Biochemist: The target is a bacterial sensory transduction regulator from Negativicutes.

Its sequence: MNKKAEAFKLYLEGKEIDSFAVEEVKDDEQGTVVFRSHVLVEGQQLPTLVILDNSVFAMMRVQISPKAQTEENELAVLKLANEQNKKFKPFKLYFDAEGSLILDICMLMPGEEFPMIGDEIYSMFDVLINFLNENYRPIMKEIW

The starting minibinder: MRRRRPPSKFERFLRSPEFNSKVIRIAERALRDVELDEEIERHVRQQLRLAKEGKLYKLFFKDA

The two are predicted to dock like this:
Amino acid sequence: MNKKAEAFKLYLEGKEIDSFAVEEVKDDEQGTVVFRSHVLVEGQQLPTLVILDNSVFAMMRVQISPKAQTEENELAVLKLANEQNKKFKPFKLYFDAEGSLILDICMLMPGEEFPMIGDEIYSMFDVLINFLNENYRPIMKEIW
Amino acid sequence: MRRRRPPSKFERFLRSPEFNSKVIRIAERALRDVELDEEIERHVRQQLRLAKEGKLYKLFFKDA
């Protein structure tokens, strides 16, 4: 398990947080570890990942709407995504290969000197939740 | 479409004393308790300065 993931796992244990399922990605050169949970937005439990590896980055990934992409909505949703992606530095809104609408947040997290990793990740959860509390309904309006 | 409106809820959150104070506490603890690499320390000190001025939102907006 990479050192960022070990630190986050210890943080979760020290806080008695048991809401994450942890998985090490097999045969991954960056030693990727995925922490799976959910965030509550507008009464919906949105699947959310914290992705930690040996790179200088960490990623938080939210599935806003599974299998959302249709011929009817894709232009409007892609225009909305483009406007959000132009506006914010760390956010990436896109359809994945399955047509699910994904929000990625990229964080700079260069490694072993990060005893504050849990607090930093949770501050980014605050950012994520506040972004979605404002933007979830407008996004879903373009999908429906 | 003509639009004149107050800052969004998300923008107000990023400017809020609550959020900026949280970042201040994290940054100050890191600078006090961790022997940081020089480049990382420089970034942490920049974040701390911005948070103390209530300007952390600038790190999130492309053209801020």

Structural biologist: Every structure and every effect on binding here is a computational prediction, not a measurement.

Biochemist: The first trial changes binder Phe10 to Asp. What happens?

Structural biologist: Phe10, in helix 1, nestles among target Phe88, Phe91, Val127, Asn130, Phe131 and Glu134. The replacement is predicted to weaken binding greatly, and the variant cannot be placed reliably. This largely hydrophobic pocket probably cannot accommodate a charge in place of a ring. The starting design remains the template, our running best.

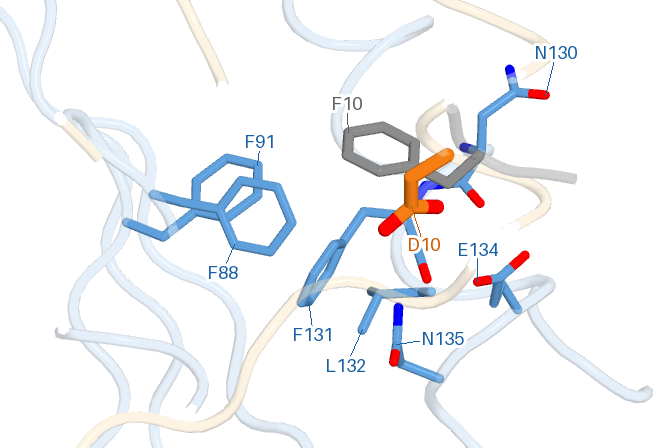
Phe10 to Asp, overlaid on the earlier pose, with the old side chain gray, the new one orange and target residues, including Phe88, Phe91 and Phe131, blue. Each close-up shows one of several predicted models, with close polar atoms joined by dashes; a bond that most other predictions lack is treated as absent in the text.

Biochemist: What about Asp33 to Glu, Phe61 to Tyr and Lys62 to Tyr?

Structural biologist: Asp33 has no lasting partner. In the binder's tail, Phe61 rests on target Lys87 and Phe88, while Lys62 hydrogen-bonds to Lys87, backbone to backbone. This variant is much more likely to bind, by the model, and becomes the template. Tyr62 keeps that bond and lies against target Lys86 through Lys89. Its ring may suit the lysines' hydrocarbon stems, though no replacement is isolated.

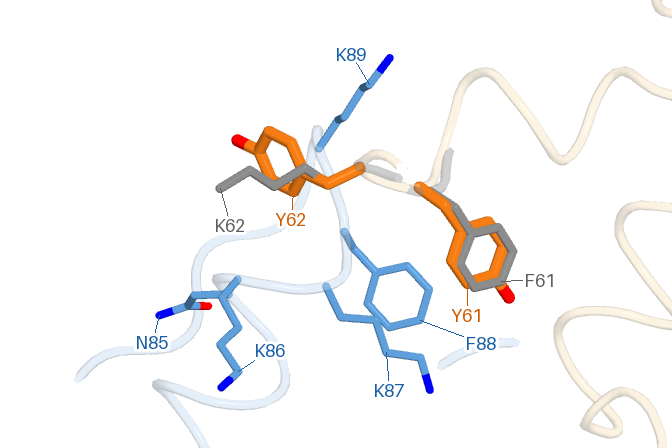
Lys62 to Tyr and Phe61 to Tyr, beside target Lys86 through Lys89.

Biochemist: And Ile40 to Gly?

Structural biologist: Ile40, in helix 3, leans on target Pro110. The replacement is expected to reduce affinity, so the template stands. Glycine makes no steady contact, suggesting an uncompensated loss of hydrophobic packing.

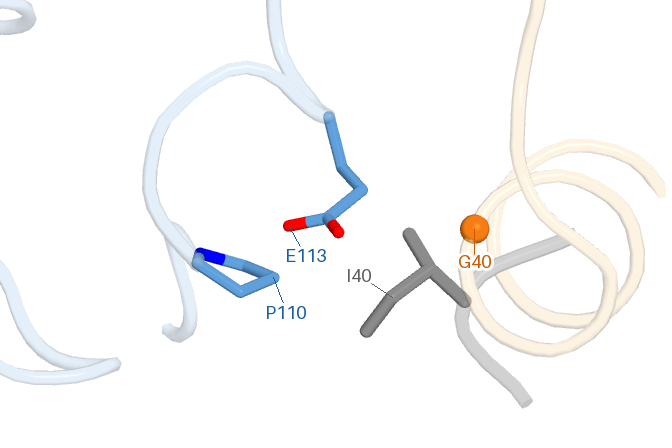
Ile40 to Gly, near target Pro110 and Glu113.

Biochemist: How do Phe13 to Thr, Leu59 to Asp and Phe60 to Leu fare?

Structural biologist: Phe13 meets target Asp126, Val127 and Asn130. In helix 4, Leu59 grazes target Lys89, while Phe60 bonds to that lysine's backbone and touches target Pro90 and Val127. Predicted binding weakens sharply, with no reliable placement. Removing two rings around Val127 is a plausible cause, though the new charge may contribute.

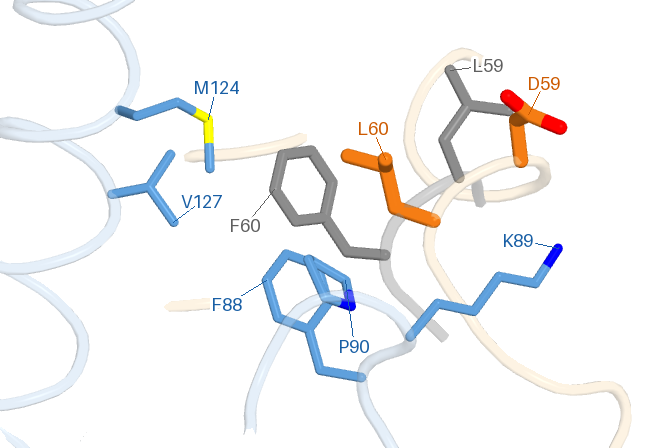
Phe60 to Leu and Leu59 to Asp, near target Lys89, Pro90 and Val127.

Biochemist: What of Ala30 to Leu, Glu35 to Lys and Leu36 to Tyr?

Structural biologist: Ala30, in helix 2, touches target Met116. In the following loop, Glu35 has no steady partner and Leu36 brushes target Glu113. The set is predicted to strengthen binding and joins the template. Leu30 covers target Pro115 and Met116, while Lys35 just reaches Glu113 and Tyr36 grazes Pro110. More hydrophobic coverage and a friendlier charge near the glutamate could both help.

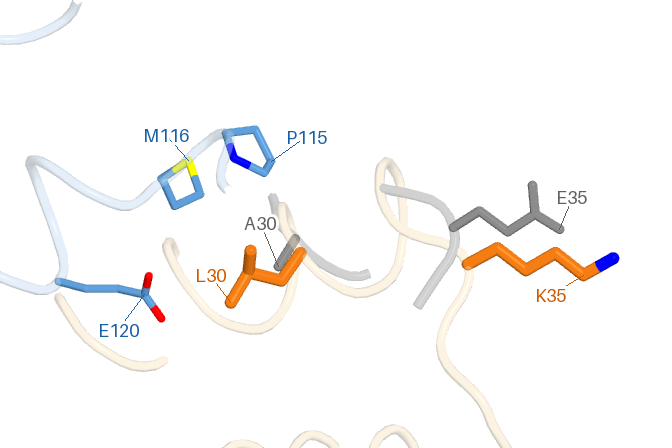
Ala30 to Leu and Glu35 to Lys, with target Pro115, Met116 and Glu120.

Biochemist: And Lys9 to Ala, Leu30 to Tyr and Ile40 to Tyr?

Structural biologist: Lys9's backbone bonds to target Glu134, Leu30 covers target Pro115 and Met116, and Ile40 meets Pro110. Expected affinity falls steeply. Ala9 keeps the bond and Tyr40 adds target Phe114, but Tyr30 loses Pro115, and binder Ile26 and Val34 also shed contacts. Two bulky rings may crowd this region.

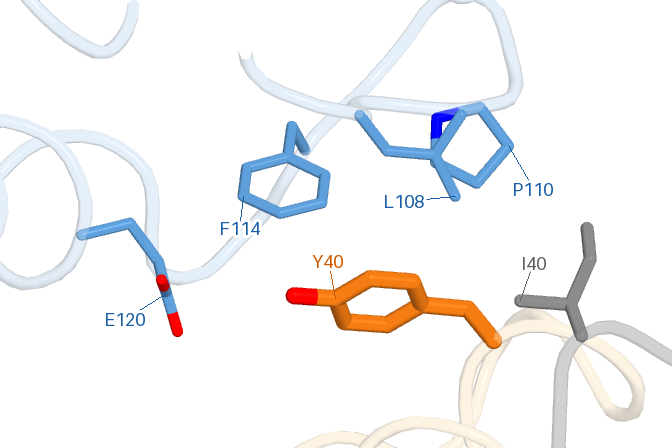
Ile40 to Tyr, near target Leu108, Pro110 and Phe114.

Biochemist: What does Tyr36 to Val do?

Structural biologist: Tyr36 only skims target Pro110. The variant is far less likely to bind, by the model. Val36 meets target Glu112 instead, and binder Leu30 trades Pro115 for Glu113. The tyrosine may help position the loop, which would matter more than its light contact suggests.

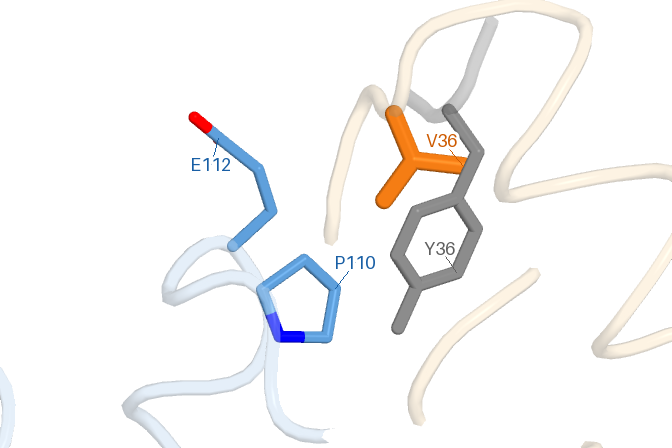
Tyr36 to Val, with target Pro110 and Glu112.

Biochemist: How about Glu33 to Tyr, Phe60 to Tyr and Tyr62 to Glu?

Structural biologist: Glu33 brushes target Glu113 and Pro115, Phe60 sits on target Pro90 and Val127, and Tyr62 spans target Lys86 through Lys89. These replacements are expected to reduce affinity substantially. Tyr33 settles on Pro115 as binder Leu30 leaves it, Tyr60 keeps its partners, and Glu62 loses Lys86 and Phe88. Lost tail packing or a buried hydroxyl at position 60 could be responsible.

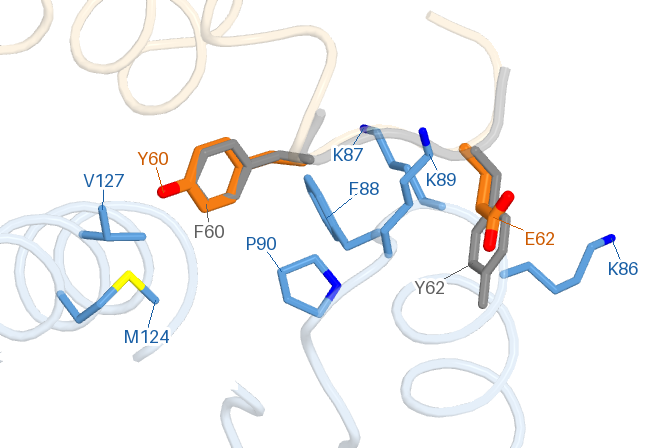
Tyr62 to Glu and Phe60 to Tyr, with target Lys86 through Pro90 and Val127.

Biochemist: And Lys58 to Tyr?

Structural biologist: Lys58, in helix 4, scarcely reaches target Lys89. The replacement is predicted to weaken binding markedly. Tyrosine makes the same glancing contact, so the contacts don't explain this result.

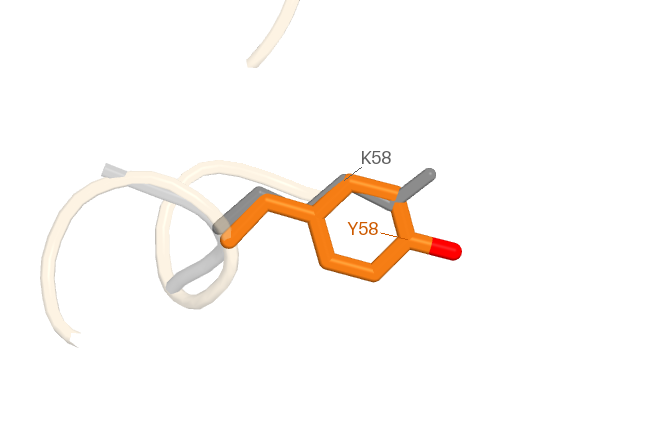
Lys58 to Tyr, with no target residue close enough to draw.

Biochemist: What comes of Leu30 to Arg, Ile40 to Gly and Tyr61 to Phe?

Structural biologist: On the target, Leu30 covers Pro115 and Met116, Ile40 touches Pro110, and Tyr61 rests on Lys87 and Phe88. Binding becomes much less likely, by the model. Arg30 gains a salt bridge to target Glu120 but leaves Pro115, Gly40 loses contact, and Phe61 keeps its partners. An exposed ion pair may compensate poorly for hydrophobic packing, though the blame cannot be assigned.

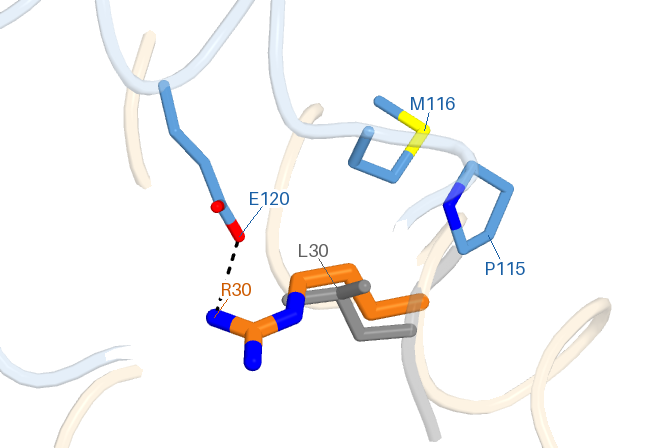
Leu30 to Arg, beside target Pro115, Met116 and Glu120.

Biochemist: And Phe10 to Tyr, Arg29 to Val and Tyr61 to Phe?

Structural biologist: Phe10 fills the aromatic pocket, Arg29 lies on target Met116, and Tyr61 on target Lys87 and Phe88. A large drop in affinity is expected. Those contacts persist, but Tyr10 loses the backbone hydrogen bond to target Glu134. Its hydroxyl may fit poorly, although the other replacements could also matter.

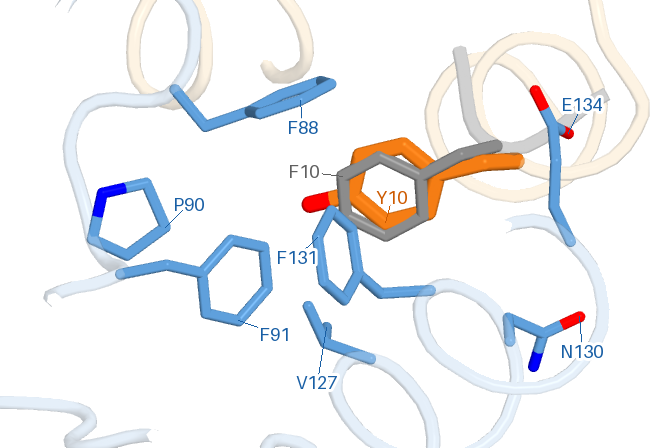
Phe10 to Tyr, among target Phe88, Phe91, Phe131 and Glu134.

Biochemist: What about Phe19 to Ile, Val34 to Ile and Leu59 to His?

Structural biologist: Phe19 touches target Val127, Val34 meets target Glu113 and Pro115, and Leu59 grazes Lys89. The trio is predicted to weaken binding severely. No dependable pose emerges, so contacts cannot identify the cause.

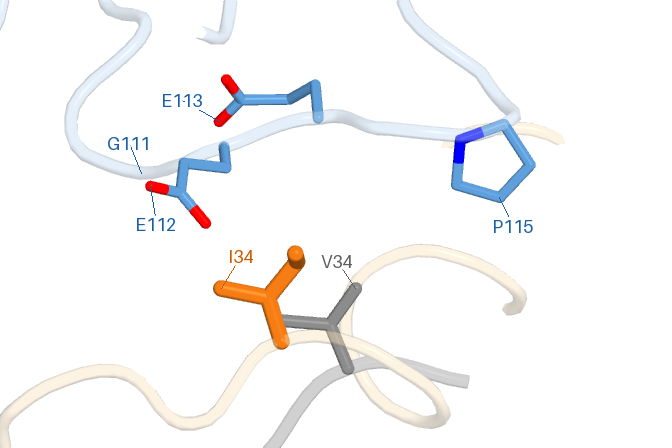
Val34 to Ile, near target Glu112, Glu113 and Pro115.

Biochemist: And Arg29 to Lys, Tyr61 to Phe and Tyr62 to Lys?

Structural biologist: Arg29 touches target Met116, and the tyrosines line target Lys86 through Lys89. By the model, this variant is far less likely to bind, and its placement is uncertain. Restoring the original tail probably sacrifices useful packing, though Lys29 may share the blame.

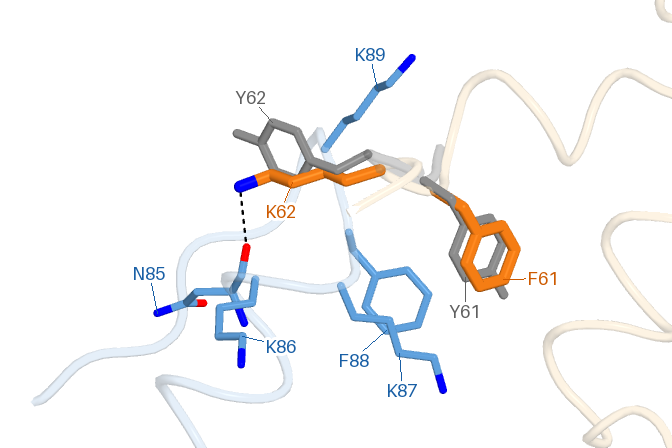
Tyr62 to Lys and Tyr61 to Phe, beside target Lys86 through Lys89.

Biochemist: What does Ile40 to Gly do on the current template?

Structural biologist: Ile40 still leans on target Pro110. Here the replacement is expected to enhance affinity, and it is carried forward. Gly40 hardly touches Pro110, but binder His43 now meets target Leu108 and Pro110, and binder Tyr36 reaches Gly111. The same replacement hurts before Leu30, Lys35 and Tyr36 arrive, so perhaps removing the side chain lets its neighbors settle closer only in their presence.

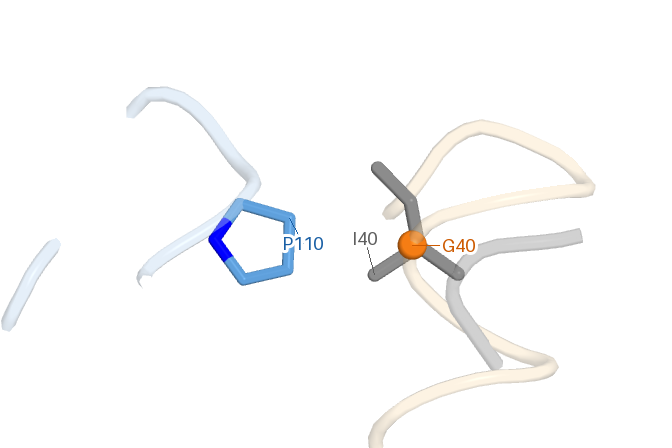
Ile40 to Gly, beside target Pro110.

Biochemist: How does Phe60 to Trp fare?

Structural biologist: Phe60 contacts target Pro90 and Val127 and bonds to Lys89's backbone. Tryptophan is predicted to weaken binding greatly. It keeps those contacts and adds target Phe91 and Met124, so lost packing is no explanation. The larger ring may strain the fit.

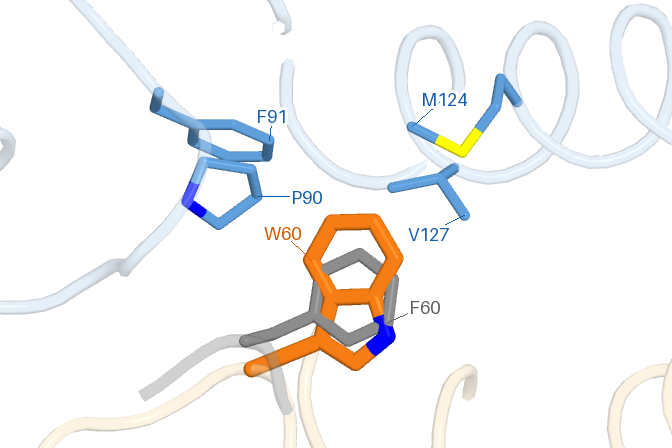
Phe60 to Trp, among target Pro90, Phe91, Met124 and Val127.

Biochemist: And Phe10 to Leu, Ile26 to Val and Gly40 to Ser?

Structural biologist: Phe10 occupies the pocket, Ile26 touches target Met116, Asp119 and Glu120, and Gly40 skims Pro110. Expected affinity is much lower. Leu10 keeps the pocket partners but loses the bond to target Glu134, and Val26 retains only Met116. Ser40 meets Pro110 as binder His43 leaves it, and binder Lys22 loses its salt bridge to target Asp126. The smaller hydrophobic side chains may underfill their sites.

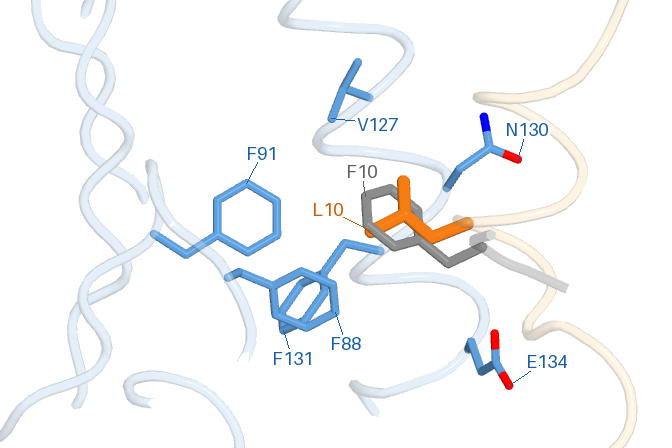
Phe10 to Leu, among target Phe88, Phe91, Val127 and Phe131.

Biochemist: Which design is best overall?

Structural biologist: The template carrying Leu30, Glu33, Lys35, Tyr36, Gly40, Tyr61 and Tyr62. By the model, it is far more likely to bind than the start, and its interface is confidently predicted.

Its sequence: MRRRRPPSKFERFLRSPEFNSKVIRIAERLLREVKYDEEGERHVRQQLRLAKEGKLYKLFYYDA

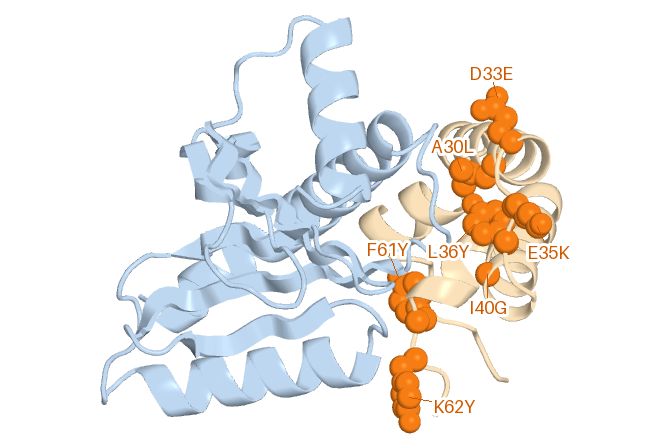
The final complex, target pale blue and binder pale orange, with side chains that differ from the start as orange spheres.

Biochemist: So what does this target want from a binder?

Structural biologist: The predictions favor phenylalanines at binder positions 10, 13, 19 and 60, clustered around target Val127, with Phe10 in the aromatic pocket. They favor a tail that pairs its backbone with target Lys87 and Lys89 and lays tyrosines along that stretch.

In helix 2, they favor aliphatic Ile26 and Leu30 over target Met116, with Lys22 pairing with target Asp126. Near target Pro110, they prefer Tyr36, and Gly40 only once Leu30, Lys35 and Tyr36 are present.

They argue against Asp at binder position 10, Val at 36, Tyr at 58 and Trp at 60. Tyr or Arg at 30 and removal of the ring at 62 also look unfavorable, but those lessons rest on combined replacements and are less certain. Extra contacts alone do not ensure stronger predicted binding.